Side chain by side chain: a minibinder for a DUF4102 domain

The starting design was a 64-residue minibinder, built from a helix and three strands, set against a DUF4102 domain-containing protein from Gemmatimonadota. Structures and effects on binding alike came from computer predictions, and none was measured.

Target sequence: MIHHKEGDTVKRPRTLSAAFVRTVNRPGVYGDGRGGRGLSLRVHRTRDGRITKTWRQRVRIEGRLTSIGLGPYPEVTLAEARQKALDNSRGVLLGQDPRGRGIPTFAEAAERTIKLHRESWKAGSPLPEQWESTFRLHAAPLLDKRVDRIESADVLACLAPIWNSKPAAARKAQHRITAVFRWCSSRRWAWI

Starting binder sequence: SEEEFEEALGILVMEAARKLFPDYTPEGADLEKQKDGTYDADVYLRHKKTGKEVTKVLTVDPNQ

Predicted structure:
């Protein structure tokens, strides 16, 4: 049973409701309030007069305020959009980029660095295998760490066991590890 | 689900608003569940002739 309540108020609630998301037909951007993690519903009227509704999230990634699409309504429901926004925000706190690309581990970055350097090496060169062996033998503690979480002390700890006993191998390992971080710096994933 | 139920109630509120407020065009309805299990609906309306915007409140009892 539905009946009119006395008193006309002019106030939109601070958070979205499923009913509002379903029924809104006025173009605009409608936020999910303070606890919505930057989630909003974008309502747009097409040239032919149809209403479209898409989810967006504003989130700060590496110091920049970024807008991320989370999909269309009703294919993505309010509950699903809220979950996506939560997952993205948690990922950003962990140093991930929700735009489809996470910050790599050292192992992943090393693989990419070898691939880049291969363009300058002669066909049949043993260098790709030598670089891989260096990382496996002398950078093992780094392999599974995200590159943004590796500190200078971690690198020094890898080199210390061989610094005096195998100084040439140590300098090669240092050079090759540095090349990985140089590649990461060019992509803004690491700053050591 | 509760989300689907509230979506359906929102549609019914919009239909009721078109009948109750014929001089206005409904532009959306927002529902808030009350402690007694009823819903307060804020209906966002635009006057057809003047363009004046108002919000009117309906009470929805899903058990009647």
């Amino acid at each position: 049973m539905i009946h009119h309540k006395e008193g006309d108020t002019v106030k939109r609630p601070r958070t979205l409701s499923a009913a509002f998301v379903r029924t809104v037909n006025r173009p605009g951007v409608y936020g999910d309030g303070r606890g919505g993690r930057g989630l909003s519903l974008r309502v747009h009227r097409t040239r032919d007069g149809r209403i479209t509704k898409t989810w967006r999230q504003r989130v700060r990634i590496e110091g920049r305020l970024t807008s991320i699409g989370l999909g269309p309504y009703p294919e993505v429901t309010l509950a699903e959009a809220r979950q996506k926004a939560l997952d993205n925000s948690r990922g950003v706190l962990l140093g991930q980029d929700p735009r489809g690309r996470g910050i790599p581990t050292f192992a992943e970055a090393a693989e990419r660095t070898i691939k880049l350097h291969r363009e300058s090496w002669k066909a049949g060169s043993p260098l790709p295998e030598q670089w891989e062996s260096t990382f496996r033998l002398h950078a093992a503690p780094l392999l599974d760490k995200r590159v943004d979480r590796i500190e200078s002390a971690d690198v020094l700890a890898c080199l210390a066991p061989i610094w005096n006993s195998k100084p040439a191998a140590a300098r090669k390992a240092q050079h090759r590890i540095t090349a990985v971080f140089r590649w990461c710096s060019s992509r803004r994933w690491a700053w050591i | 689900s509760e989300e689907e139920f509230e979506e359906a109630l929102g549609i019914l509120v919009m239909e009721a608003a078109r009948k109750l407020f014929p001089d206005y065009t409904p532009e959306g309805a927002d529902l808030e569940k009350q402690k007694d299990g009823t819903y307060d609906a804020d209906v966002y309306l635009r006057h057809k002739k003047t363009g004046k915007e108002v919000t009117k409140v309906l009470t929805v009892d899903p058990n009647q």

The binder's third strand ran alongside the target's opening residues, making backbone hydrogen bonds to Met1, His3, Lys5 and Thr9. Its first strand bonded to the target's Phe20, Thr23 and Asn25, while its helix lay against Ala18, Arg22, Thr23 and Ala79. Each variant was made from the best design so far and compared with it.

The first variant changed the binder's Met14 to Thr, in the helix, where methionine rested against the target's Thr23. The predicted outcome was a large loss of affinity, and the binder could no longer be placed with confidence. Threonine is shorter and less comfortable in a helix, so it may have lost reach, weakened the helix, or both.

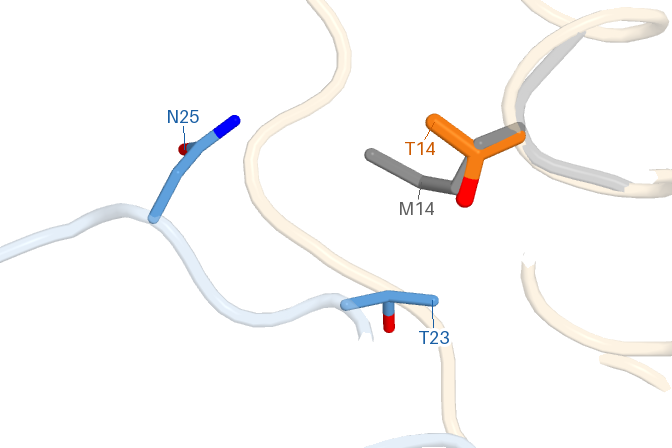
Met14 to Thr, overlaid on the earlier pose near target Thr23 and Asn25, with the old side chain gray, the new one orange and target residues blue. These views use one predicted model apiece and draw its polar contacts as dashes; the description keeps to bonds found in a majority of the models.

Next came Glu3 to Pro and Glu27 to Met. The helix's Glu3 touched the target's Ala18 and Ala79 and hydrogen-bonded to the Ala79 backbone, while the first strand's Glu27 formed a salt bridge with target Arg26. Predicted binding deteriorated sharply, leaving no reliable pose. Neither new side chain could supply those polar interactions, though their separate costs are unknown.

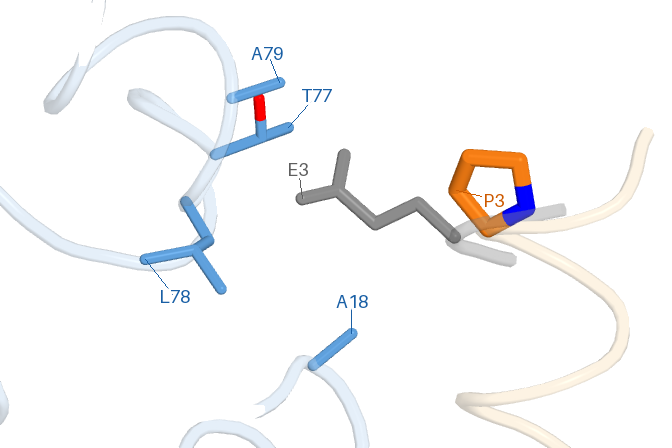
Glu3 to Pro, overlaid on the earlier pose beside target Ala18, Thr77, Leu78 and Ala79.

Another variant paired Ile11 to Pro with Glu27 to Arg, changing a helix residue that leaned on the target's Arg22 and the partner of its Arg26. This rendered the modelled binder far less sticky, and its position became uncertain. Proline disrupts helices and arginine would face a like charge, so either could have been responsible.

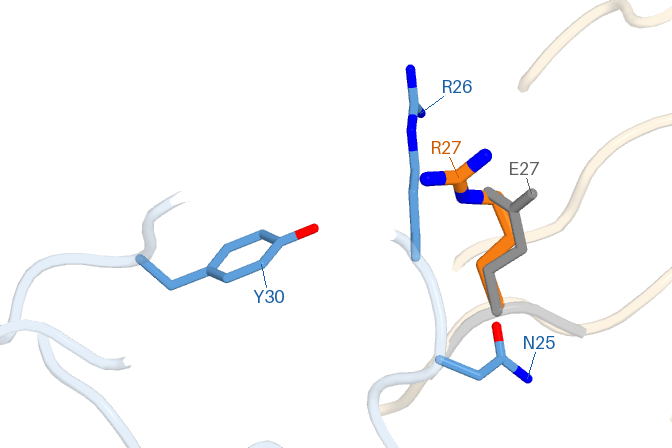
Glu27 to Arg, overlaid on the earlier pose near target Asn25, Arg26 and Tyr30.

In the third strand, Glu53 to Asp was combined with Leu58 to Trp. Glu53 made another salt bridge to the target's Arg26, and Leu58 nestled against its Ile2, His3 and His4. The binder was predicted to grip much worse, with no dependable arrangement. Aspartate may have fallen short of the arginine, or tryptophan may have crowded the paired strands.

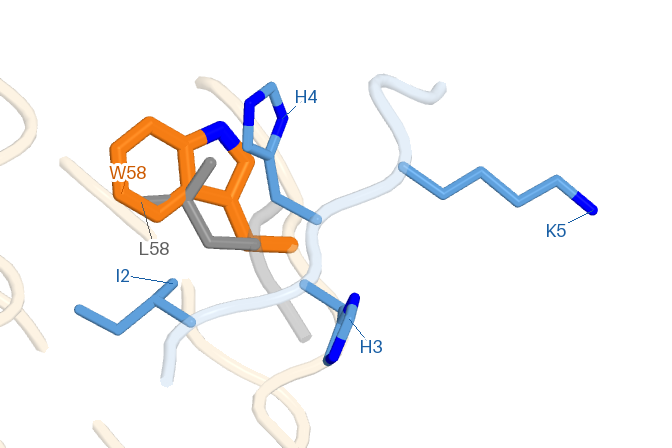
Leu58 to Trp beside target Ile2, His3, His4 and Lys5.

Ala29 to Gly, in the first strand, came with Asp61 to Glu, in the third. Both original residues bonded through their backbones, Ala29 to the target's Phe20 and Thr23 and Asp61 to its Met1. The pair was strongly detrimental to computed binding and gave no trustworthy pose. Glycine's flexibility might have loosened the strand, but the glutamate could also have contributed.

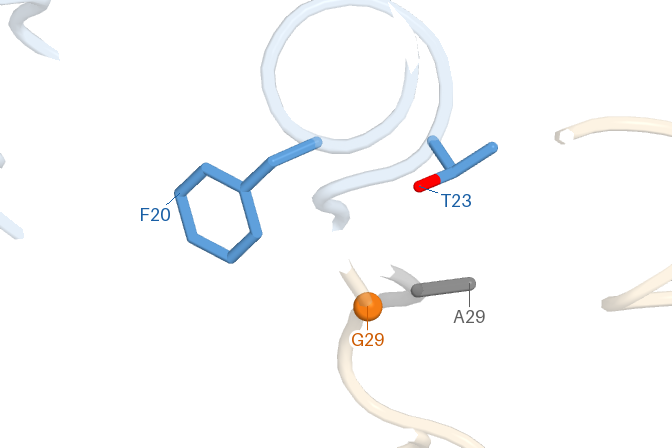
Ala29 to Gly, overlaid on the earlier pose by target Phe20 and Thr23.

Two helix replacements followed, Glu7 to Ala and Ile11 to Tyr. Both old side chains touched the target's Arg22, and Glu7 also met Ala18 and hydrogen-bonded to Tyr73. The complex was predicted to be far looser, its geometry unresolved. Losing that hydrogen bond and fitting in a bulky ring are both plausible costs.

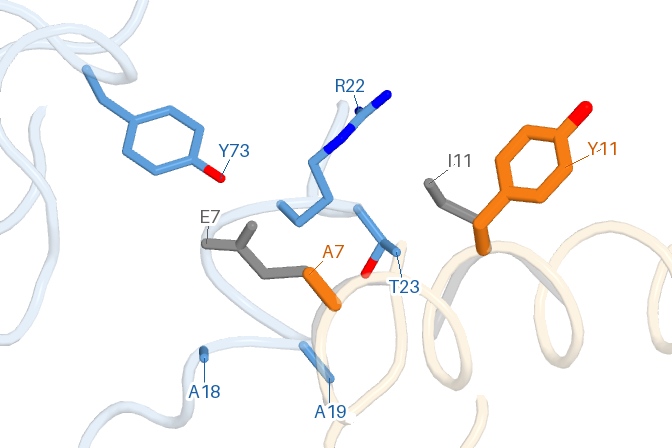
Glu7 to Ala and Ile11 to Tyr, overlaid on the earlier pose near target Ala18, Ala19, Arg22, Thr23 and Tyr73.

Pro26 to Gln altered a first-strand residue whose backbone hydrogen-bonded to the target's Asn25. The prediction was a loss of affinity. Glutamine kept the bond, so the contacts did not explain the result. Proline's rigid ring may have helped hold this stretch in shape.

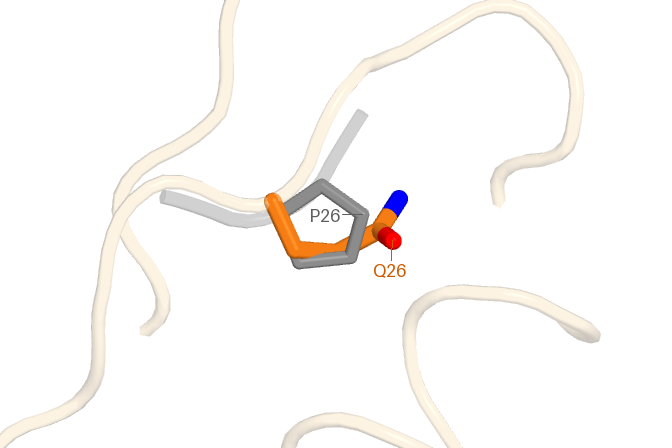
Pro26 to Gln, with no target residue close enough to be drawn.

Thr59 to Val changed a third-strand residue that paired backbone to backbone with the target's His3. Predicted binding improved, and this became the best design so far. Valine kept the pairing and added packing against target His3 and Lys5, although the binder's Thr55 stopped packing against target Thr9. Valine is shaped like threonine, with a methyl in place of the hydroxyl, which probably suited the histidine ring and the hydrocarbon stem of the lysine.

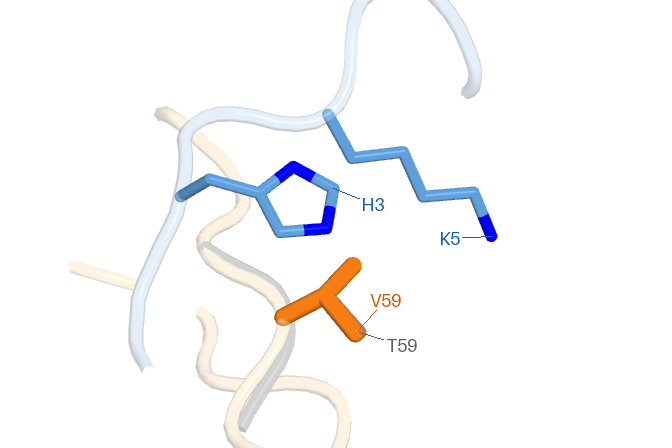
Thr59 to Val beside target His3 and Lys5.

With Val59 carried forward, the next replacement was Glu3 to Ile. The glutamate still touched the target's Ala18 and bonded to the Ala79 backbone. The modelled binder became much less sticky and had no convincing placement. Isoleucine's side chain cannot hydrogen-bond, which suggests that nonpolar contact alone was not enough here.

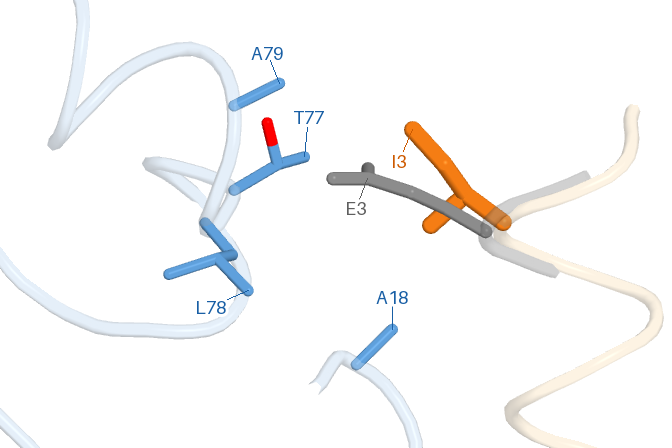
Glu3 to Ile, overlaid on the earlier pose beside target Ala18, Thr77, Leu78 and Ala79.

Val59 to Ile added one carbon to the side chain lying against the target's His3 and Lys5. This binder was expected to grip worse. It kept the same backbone pairing and packing partners, so the larger group apparently found nothing new and may have fitted less neatly. Between threonine and isoleucine, valine seemed to offer both the preferred chemistry and the preferred size.

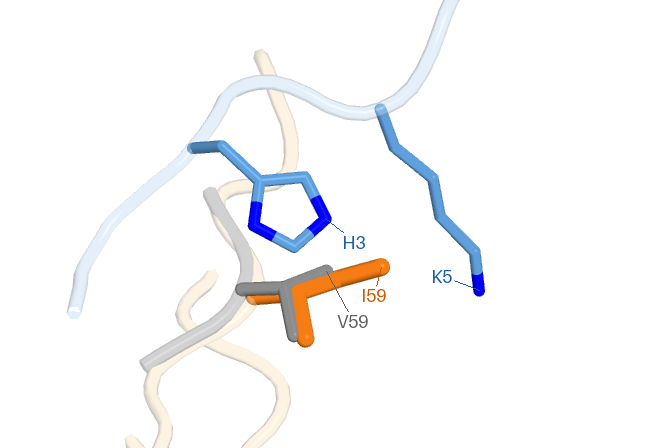
Val59 to Ile beside target His3 and Lys5.

Glu6 to Phe changed a helix residue that only grazed the target's Ala18 and Ala19. The replacement was highly detrimental to predicted binding, and no clear binding mode emerged. The faint original contacts offered little explanation, though the ring may have been awkward to accommodate.

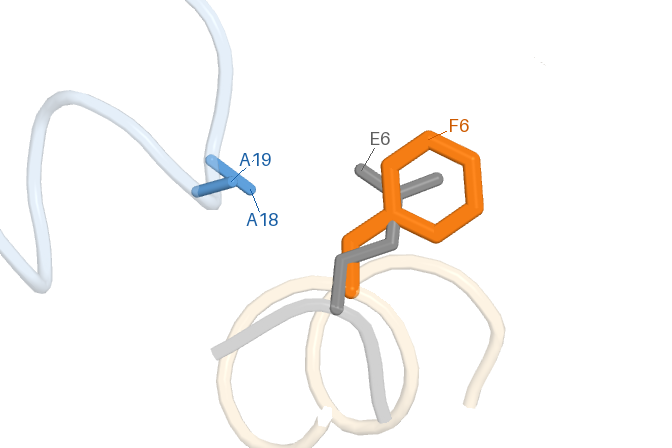
Glu6 to Phe near target Ala18 and Ala19.

Glu6 to Asp shortened that same peripheral side chain while keeping its charge. The computed complex was far looser than with the best design so far. Aspartate did pack against the target's Ala18, so the contacts left the loss unexplained. Charge alone was evidently insufficient, and glutamate's flexibility or greater affinity for helical conformations may have mattered against both replacements.

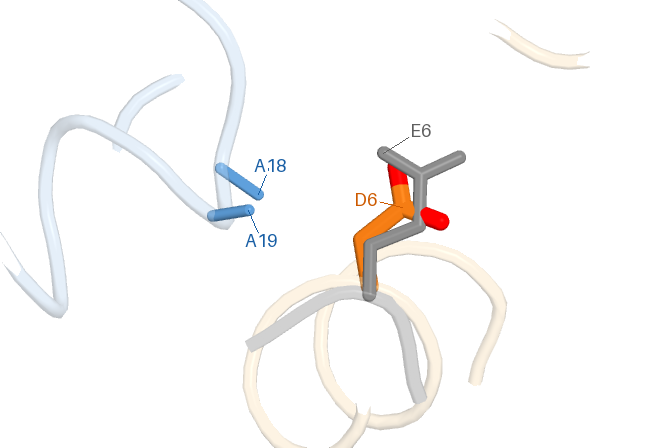
Glu6 to Asp near target Ala18 and Ala19.

Asp61 to Val changed the third-strand residue paired with the backbone of the target's Met1. The predicted outcome was a large drop in affinity. Valine kept the pairing and added packing against Met1, but the binder's Glu3 lost its hydrogen bond to target Ala79. A local gain may have come with a shift in how the whole binder sat.

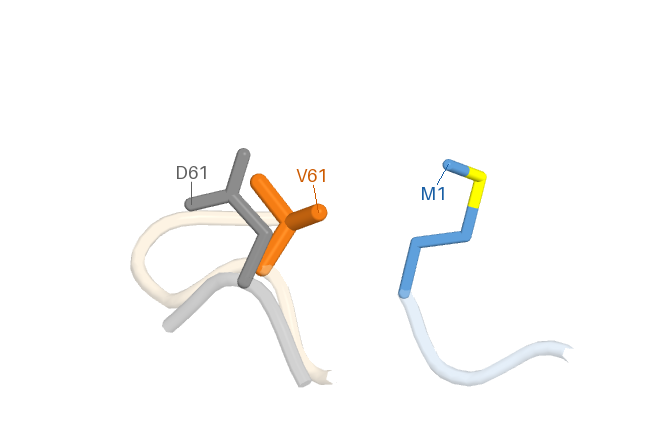
Asp61 to Val beside target Met1.

Glu3 to Tyr was tried with Glu53 to Ala, replacing the side chains that bonded to the target's Ala79 backbone and Arg26, respectively. Modelled binding deteriorated severely, and no pose could be trusted. Removing two polar anchors was the likely reason. The cost could not be divided, although the earlier isoleucine variant had shown that position 3 was sensitive by itself.

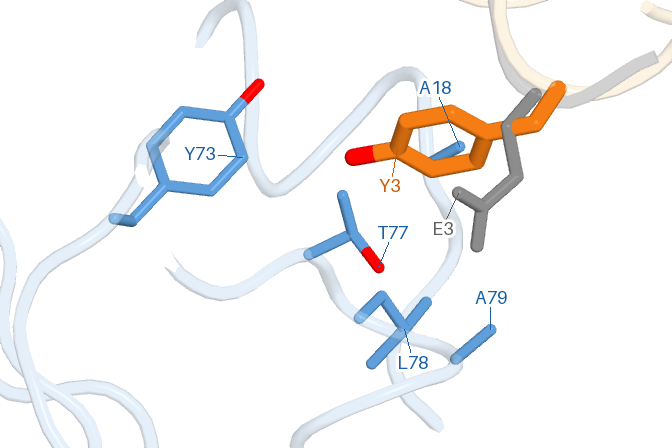
Glu3 to Tyr, overlaid on the earlier pose near target Ala18, Tyr73, Thr77, Leu78 and Ala79.

His47 to Asp was combined with Val57 to Thr. His47, in the second strand, had no consistent contact with the target, while Val57, in the third, paired with the backbone of target Lys5 and packed against it. The pair made the binder stickier in the prediction, and both replacements were kept. Thr57 preserved valine's contacts, Asp47 made no lasting ones, and the binder's Val54 gained packing against target Asp8. Extra negative charge might suit this basic target, or threonine its polar surroundings, but neither replacement was tested alone.

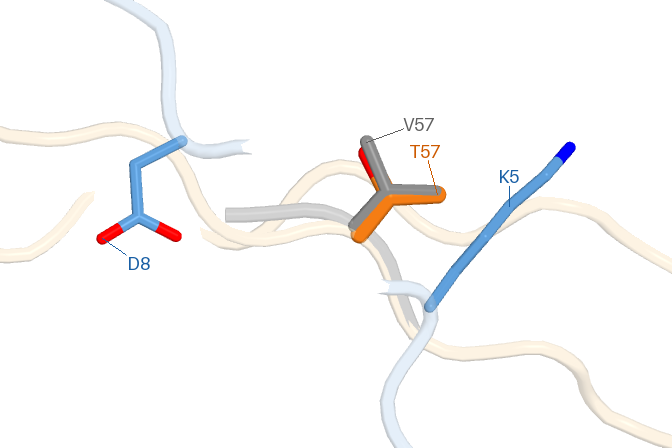
Val57 to Thr beside target Lys5 and Asp8.

That variant was the best overall, carrying His47 to Asp, Val57 to Thr and Thr59 to Val. It had a confidently modelled interface and was predicted to bind far better than the starting design.

Final binder sequence: SEEEFEEALGILVMEAARKLFPDYTPEGADLEKQKDGTYDADVYLRDKKTGKEVTKTLVVDPNQ

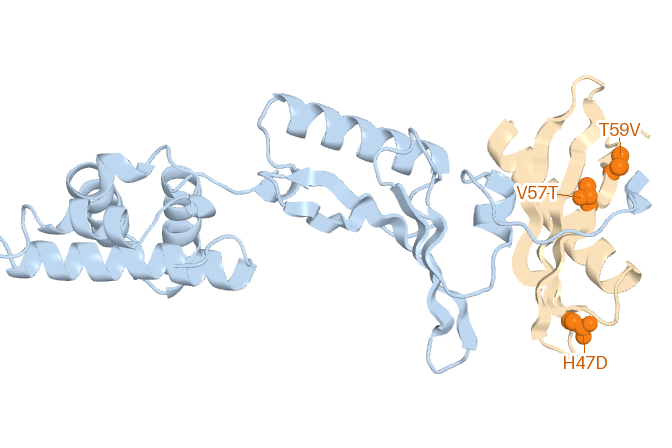
The final complex, with the target pale blue, the binder pale orange and side chains that differ from the start shown as orange spheres.

For this target, the predictions favored a binder strand paired with the target's opening residues through binder positions 55, 57, 59 and 61. The clearest gain came from a small, branched, nonpolar side chain at 59, against target His3 and Lys5. Threonine at 57 was favored in company with aspartate at 47, and aspartate was preferred to valine at 61. Leu58 and Val60 supplied nonpolar packing against target Ile2.

Along the binder's helix, the predictions favored glutamate at 3 for the target's Ala79 backbone, glutamate at 6, and methionine at 14 against target Thr23, with proline at 26 in the first strand. The best model also kept Glu7 and Ile11 against target Arg22, Ala29 bonded to target Phe20, and acidic residues at 27, 40 and 42 facing target Arg26, Lys5 and Lys11, although none of these was tested alone. The changes to be wary of were prolines in the helix, bulky rings at the interface, and the removal of acidic anchors. An added contact did not by itself guarantee better predicted binding.